Student: The target is an SGNH hydrolase-type esterase domain-containing protein from Floccifex porci.

Target sequence: MKKALVIGDSNTWGYDPRSYFGGKYKKTWVEYLEVHDWKFISNGINGRCLHDILDMKVYEPYDFIWICLGTNDILQYRKIENIIEDMKIILTHFENAGILCPPVIEIVEFKQKSIELNQEYMKLKVPCIPYEKVELCFDGIHFSESGHKQFASNINKILNKKL

Starting minibinder, 85 residues: HVYSKRDVGQIKITFLSYIRYGLQKGKNDPELRELFRKYEKKFKEVVSAGLSDDEEYRRLVELAQELRAEVREIRRRQRRRRRRQ

A model of the two together, with the target as the first chain:
């Protein structure tokens, strides 16, 4: 059984915007993952940007590290070039790491930048799982309960069908 | 206490979620819709102002508190009007 760490933000933490000032879903997309011979460990923090983990150290041995970040960087008006530079630095810290494209923000002001960020992520020389649209909550940022299941289902298909 | 980038990230997510909720729930209520659009504009102004993390956090908390107070006032007036009709 191989172990992967998932480094993420509020969508990995399980932020539920339906509750007053936010709640937490009982299960997130990480816990819905069912990939043969893999166990996934989540490390999500609300509000996390790429620059927050530039100096992050991972002491436990993982066979792979998935990074699912960028949403908060976009929401804070960070330039895509700077987000990508940070991602490149982070990827140099880990022997086996890849990008799990975060959901595209469904707020008109941010949607195109989210798409462009994911396009730039896919150009990097690391494993990269593209985003397939899933259900977001009313805020256009966070997964709905069903969106968590859909996101996991899409990832399961990709990772279990690799030949 | 000095607020950090992480604190700013948290309040931004909470504020944006509340704005989006208000615009959806108030789409057929002109008073609420106008109020939430006003605060959406104020949010944009604050996050674009180049403030320090601490100043930005404090300003966003003030806006959120103001918005909540105005929502309560609108709801109170609307309940009084419905009872009279």
């Amino acid at each position: 059984m191989k172990k992967a760490l998932v480094i993420g933000d509020s969508n990995t933490w399980g932020y539920d915007p339906r509750s007053y000032f936010g709640g937490k879903y009982k299960k997130t997309w990480v816990e819905y993952l069912e990939v043969h011979d893999w166990k996934f460990i989540s490390n999500g923090i609300n509000g996390r940007c790429l620059h927050d983990i530039l100096d992050m150290k991972v002491y436990e041995p993982y066979d792979f590290i998935w990074i699912c970040l960028g949403t908060n960087d976009i929401l804070q008006y960070r330039k895509i070039e700077n987000i990508i530079e940070d991602m490149k630095i982070i990827l140099t810290h880990f022997e086996n790491a890849g990008i799990l494209c975060p959901p595209v923000i469904e707020i008109v002001e941010f949607k195109q930048k989210s798409i462009e960020l994911n396009q730039e992520y896919m150009k990097l020389k690391v494993p990269c799982i593209p985003y397939e649209k899933v259900e977001l909550c009313f805020d256009g940022i966070h997964f709905s309960e069903s969106g968590h299941k859909q996101f996991a289902s899409n990832i399961n298909k990709i990772l279990n069908k690799k030949l | 206490h000095v607020y950090s980038k992480r604190d700013v990230g948290q309040i931004k997510i909470t504020f944006l979620s509340y704005i989006r909720y208000g615009l959806q729930k108030g789409k057929n209520d002109p008073e609420l819709r106008e109020l939430f659009r006003k605060y959406e504009k104020k949010f944009k102004e604050v996050v674009s102002a180049g403030l320090s993390d601490d100043e930005e956090y404090r300003r966003l908390v003030e806006l959120a508190q103001e918005l909540r107070a105005e929502v309560r006032e609108i709801r109170r007036r609307q309940r009084r009007r419905r009872r009279r009709q």

How does the binder sit?

Tutor: All structures and binding outcomes here are computed predictions, not measurements. Binder helix 1 makes most of the contacts, lying across target loops that include Y15, F21, N46 and F138 to H142. Helix 2 reaches the target's Y77 and E109, and helix 3 its Y20 and F21. Each candidate mutates the parent, meaning the best binder so far.

Student: R6 rests on target I45, and R20 on target I107, F138 and D139. Is binding better after R6E and R20I?

Tutor: It's predicted to be worse, so the parent stays. No reliable pose emerges, which leaves the cause open.

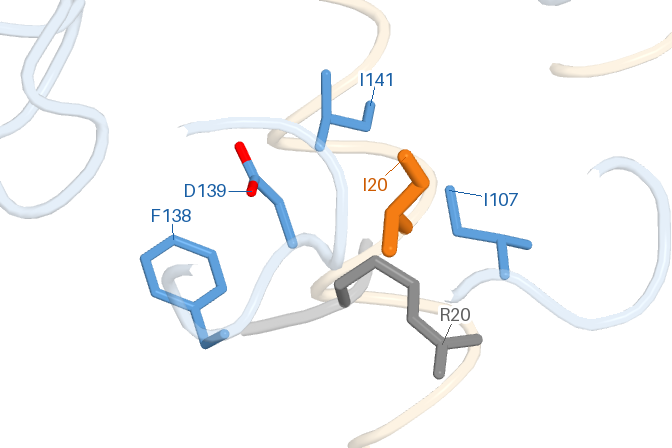
R20I near target I107, F138 and D139, with the old side chain gray, the new one orange and target residues blue. In every panel, a dashed line is a polar contact in that particular model; the description keeps to bonds found in a majority of the models.

Student: I13 touches target Y15 and H142. Does R6E with I13T make the binder bind better?

Tutor: Yes, predicted binding rises sharply, making this the parent. E6 still meets target I45, the smaller T13 keeps Y15, and binder K5 gains a salt bridge to target D52. Since R6E appears in both candidates, R20I may have caused the earlier drop.

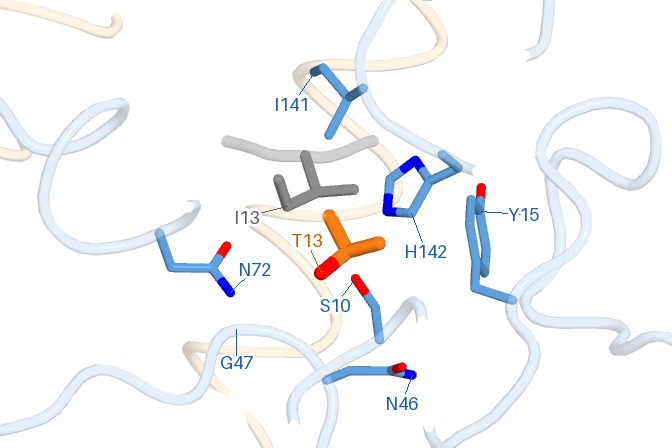
I13T near target Y15, G47 and H142.

Student: R20 now touches target I107 and D139, while Q24 grazes target F138 and S48 target Y77. R20F, Q24R and S48T: keep or toss?

Tutor: Keep all three; modelled binding improves greatly. F20 adds target F110, R24 hydrogen-bonds to the target's F138 backbone, and T48 stays peripheral. An aromatic ring plausibly suits the greasy I107 and F110 patch, though the credit can't be divided.

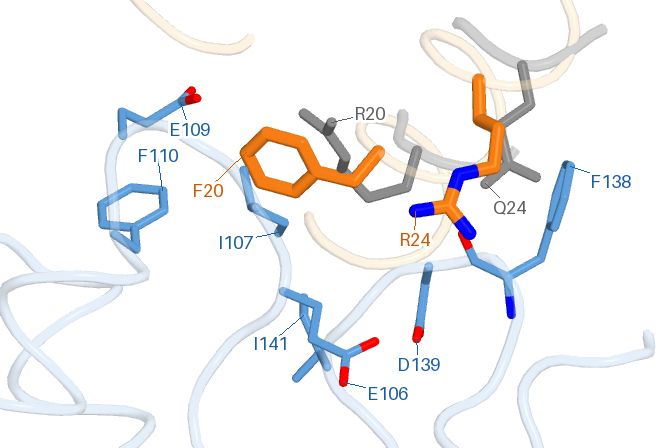
R20F and Q24R near target I107, F110 and F138.

Student: E6 meets target I45, S17 hydrogen-bonds to target D139, and R24 holds that backbone. Do E6R, S17Q and R24H strengthen the hold?

Tutor: No, it's predicted to be much weaker, with no dependable pose. Glutamine may be too long where serine fits, and histidine lacks arginine's reach.

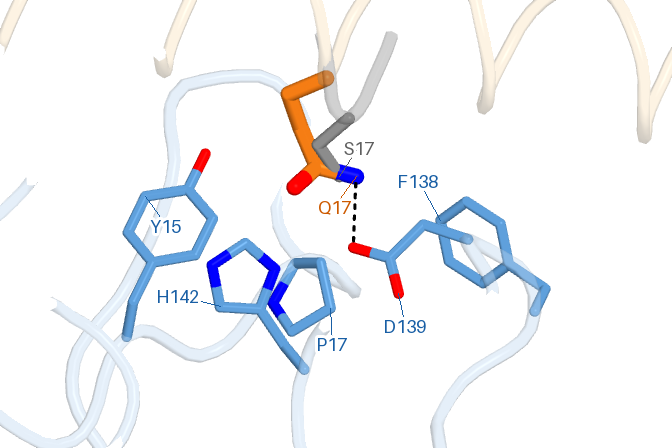
S17Q near target Y15, P17 and D139.

Student: K12 hydrogen-bonds to target Q76, and R68 leans on target Y20. Is binding better after K12Y and R68H?

Tutor: Worse, by prediction. Y12 lies against target G47 and Q76 and hydrogen-bonds to N72, but H68 hardly reaches Y20. Binder T13 also loses a hydrogen bond to the target's G47 backbone. Those losses may outweigh the gains.

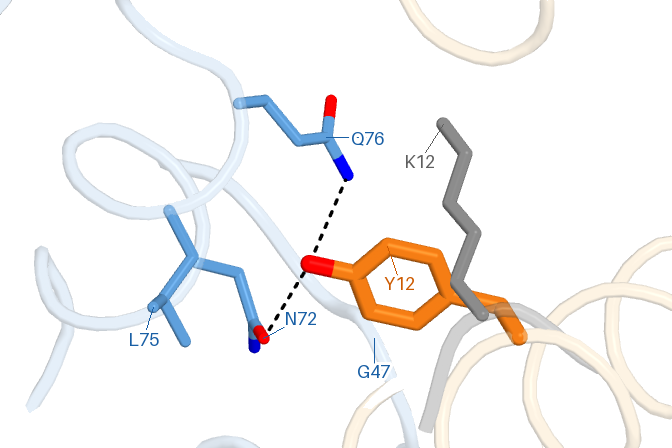
K12Y near target G47, N72 and Q76.

Student: Y18 has no steady contact, and K44 rests on target Y77. Do Y18K and K44Q improve binding?

Tutor: No, computed binding falls steeply. K18 and Q44 hydrogen-bond to the target backbone at Y20 and L75 respectively, but binder K5 loses its salt bridge and K12 its hydrogen bond. New bonds in one place may cost better ones elsewhere.

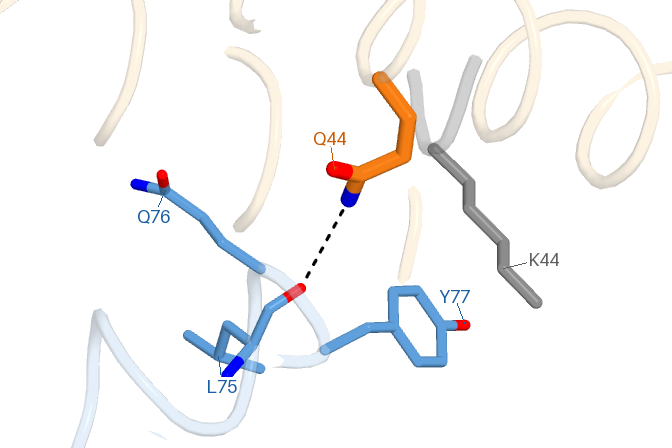
K44Q near target L75, Q76 and Y77.

Student: R24 bonds to target F138, and R37 forms a salt bridge with target E109. R24F and R37F: keep or toss?

Tutor: Predicted binding is about the same, so the parent stays. F24 lies against F138 without the hydrogen bond, and F37 has no steady partner. Ring packing may compensate, and that salt bridge seems dispensable.

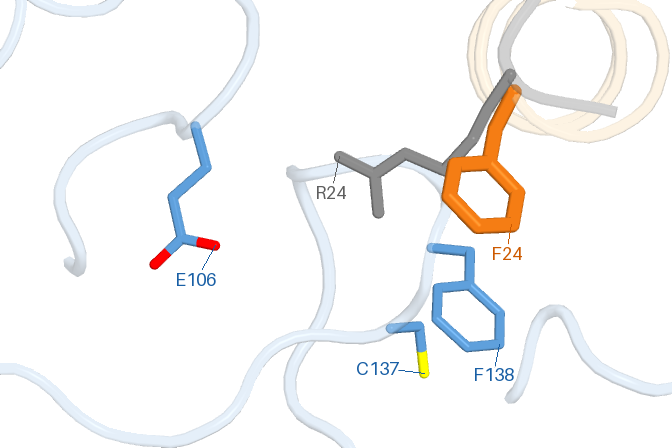
R24F near target E106, C137 and F138.

Student: G9 just brushes target N46 and G47, and R24 still holds target F138. Do G9Q and R24M strengthen binding?

Tutor: No, it's modelled as far weaker. Q9 touches G47 and hydrogen-bonds to target D52, where binder K5 loses packing. M24 touches target F138 and D139 without the hydrogen bond. Since F24 also lacked that bond, crowding at position 9 is a reasonable suspect.

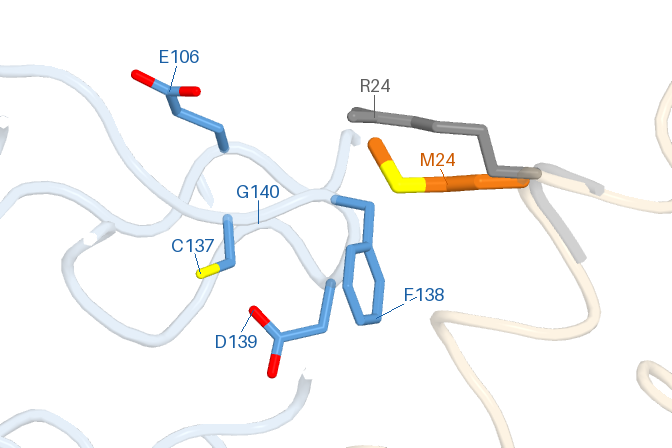
R24M near target F138, D139 and G140.

Student: S17 bonds to target D139, F20 covers target I107 and F110, and R24 bonds to target F138. Is binding better after S17Q, F20W and R24N?

Tutor: It's predicted to be far worse, without a credible pose. S17Q again accompanies a large drop, although the bulkier tryptophan or shorter asparagine could contribute.

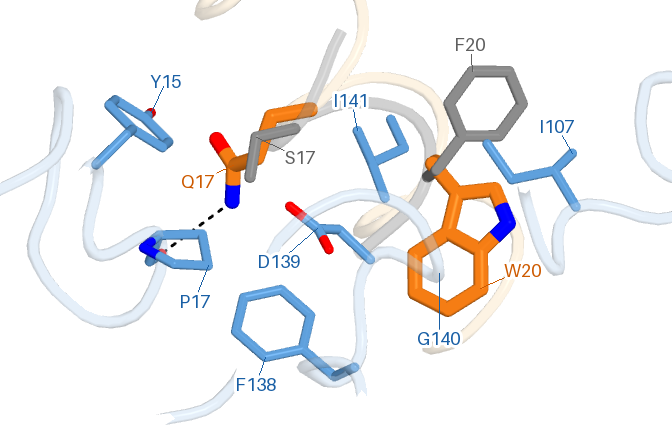
F20W and S17Q near target P17, I107 and D139.

Student: K12 bonds to target Q76, and Y21 lies against target F138. Do K12M and Y21G make it bind better?

Tutor: Yes, predicted binding goes up, and this becomes the parent. M12 settles on target G47, while G21 only skims F138 and D139. Binder K5 gains a hydrogen bond to the target's G47 backbone, and T14 one to target Y15. Shedding the ring may let the helix settle differently, but neither mutation is isolated.

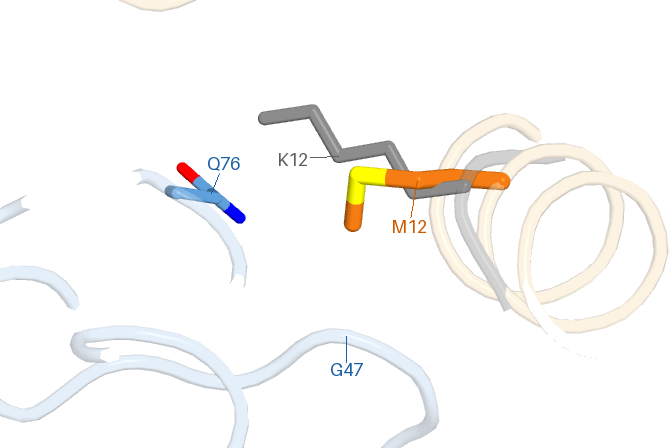
K12M near target G47 and Q76.

Student: M12 touches target G47, L16 target L75, and S17 target D139. M12D, L16A and S17P: keep or toss?

Tutor: Toss; expected binding is much worse, and the pose is uncertain. Proline tends to break helices and has no hydroxyl to offer D139, while the other mutations strip away hydrophobic surface.

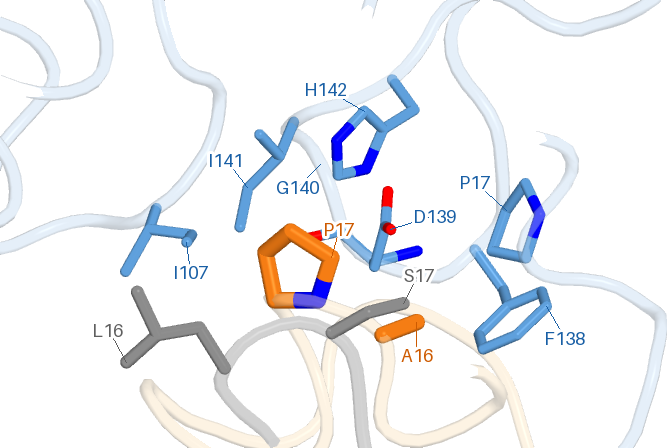
S17P and L16A, overlaid on the parent's pose, near target P17, D139 and I141.

Student: T14 hydrogen-bonds to target Y15 and the F21 backbone, and G21 skims target F138 and D139. Do T14V and G21D strengthen the hold?

Tutor: No, it weakens in the prediction. V14 touches Y15 but loses both bonds, and D21 meets F138. Valine has threonine's shape without its hydroxyl, which probably matters, though an acid near target D139 could also hurt.

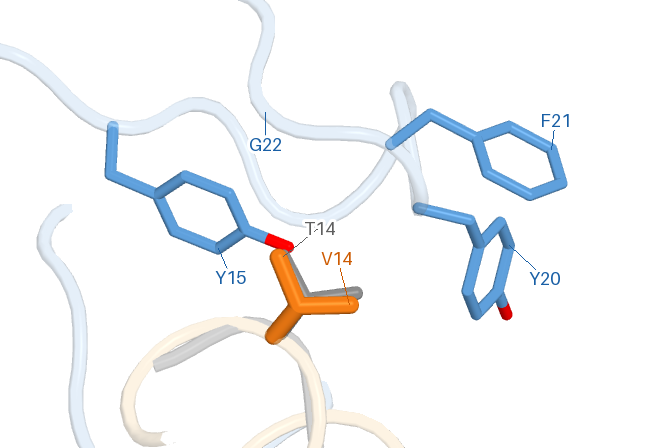
T14V near target Y15, Y20 and F21.

Student: G9 brushes target N46 and G47, F20 covers target I107 and F110, and V47 touches target Q76. Is binding better after G9V, F20Y and V47H?

Tutor: Far worse, as modelled, with no trustworthy pose. Each mutation adds bulk, so crowding is plausible, but the contacts can't tell us where.

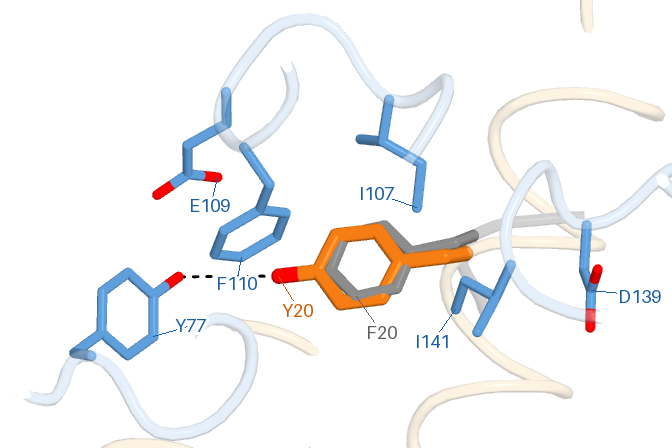
F20Y near target I107, F110 and D139.

Student: K5 pairs with target D52 and bonds to the target's G47 backbone, while K25 rests on target F138. Do K5H and K25L improve binding?

Tutor: No, predicted binding drops. L25 keeps F138 and H5 hydrogen-bonds to D52, but the salt bridge and K5's bond to G47 disappear. Shorter and mostly neutral, histidine is probably a poor substitute here.

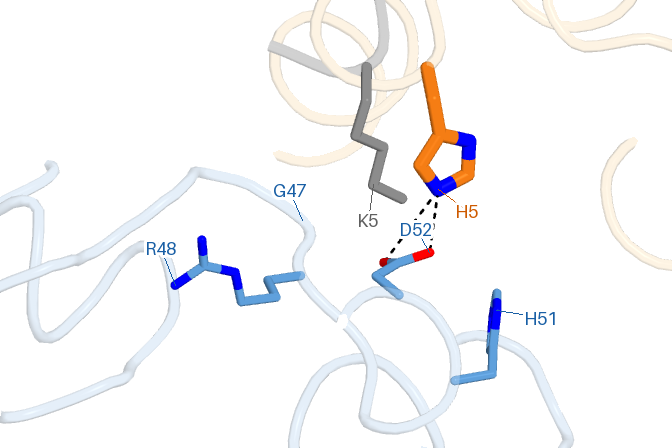
K5H near target G47, H51 and D52.

Student: G9 sits by target N46 and G47. R24 now bonds to the target backbone at E106 and F138 and forms a salt bridge with E106. G9Q and R24W: keep or toss?

Tutor: Toss; computed binding worsens greatly, and no pose is convincing. Tryptophan can't reproduce that polar network, and glutamine may again crowd position 9.

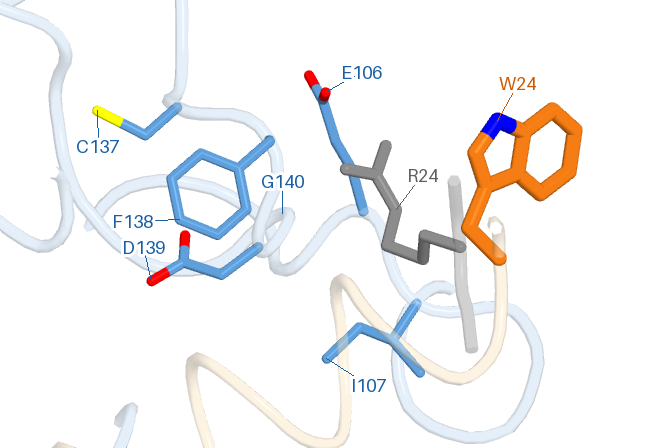
R24W, overlaid on the parent's pose, near target E106, F138 and G140.

Student: Which design is best overall?

Tutor: The one carrying R6E, K12M, I13T, R20F, Y21G, Q24R and S48T. It's predicted to bind far better than the start, with a confidently modelled interface.

Final sequence: HVYSKEDVGQIMTTFLSYIFGGLRKGKNDPELRELFRKYEKKFKEVVTAGLSDDEEYRRLVELAQELRAEVREIRRRQRRRRRRQ

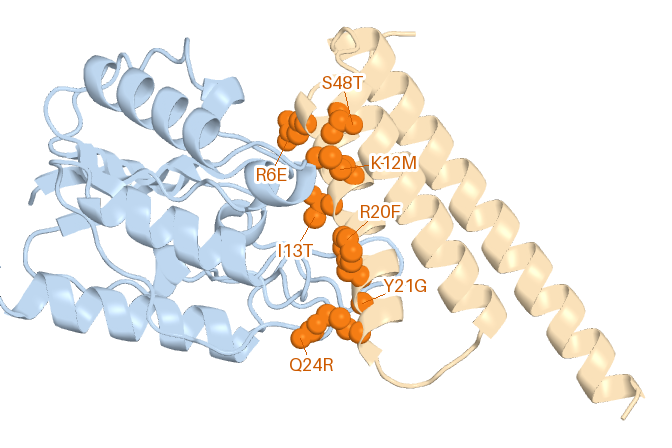
The final complex, with the target pale blue, the binder pale orange and side chains that differ from the start as orange spheres.

Student: What does this target want from a binder?

Tutor: The predictions favor a helix 1 mixing polar anchors with hydrophobic packing. Binder K5 offers a positive charge to target D52, and R24 a long hydrogen-bond donor to target E106 and F138, though phenylalanine there was tolerated in an earlier parent. Small hydroxyl side chains suit positions 14 and 17, facing target Y15 and D139, and threonine fits at 13. Binder M12, L16 and F20 supply nonpolar surface to target G47, L75 and the I107 and F110 patch, respectively, while helix 2 rests on target Q76 and Y77.

They disfavor enlarging G9, replacing S17, or trading F20 for a bigger ring. Those changes always came with other mutations, so each warning is an inference.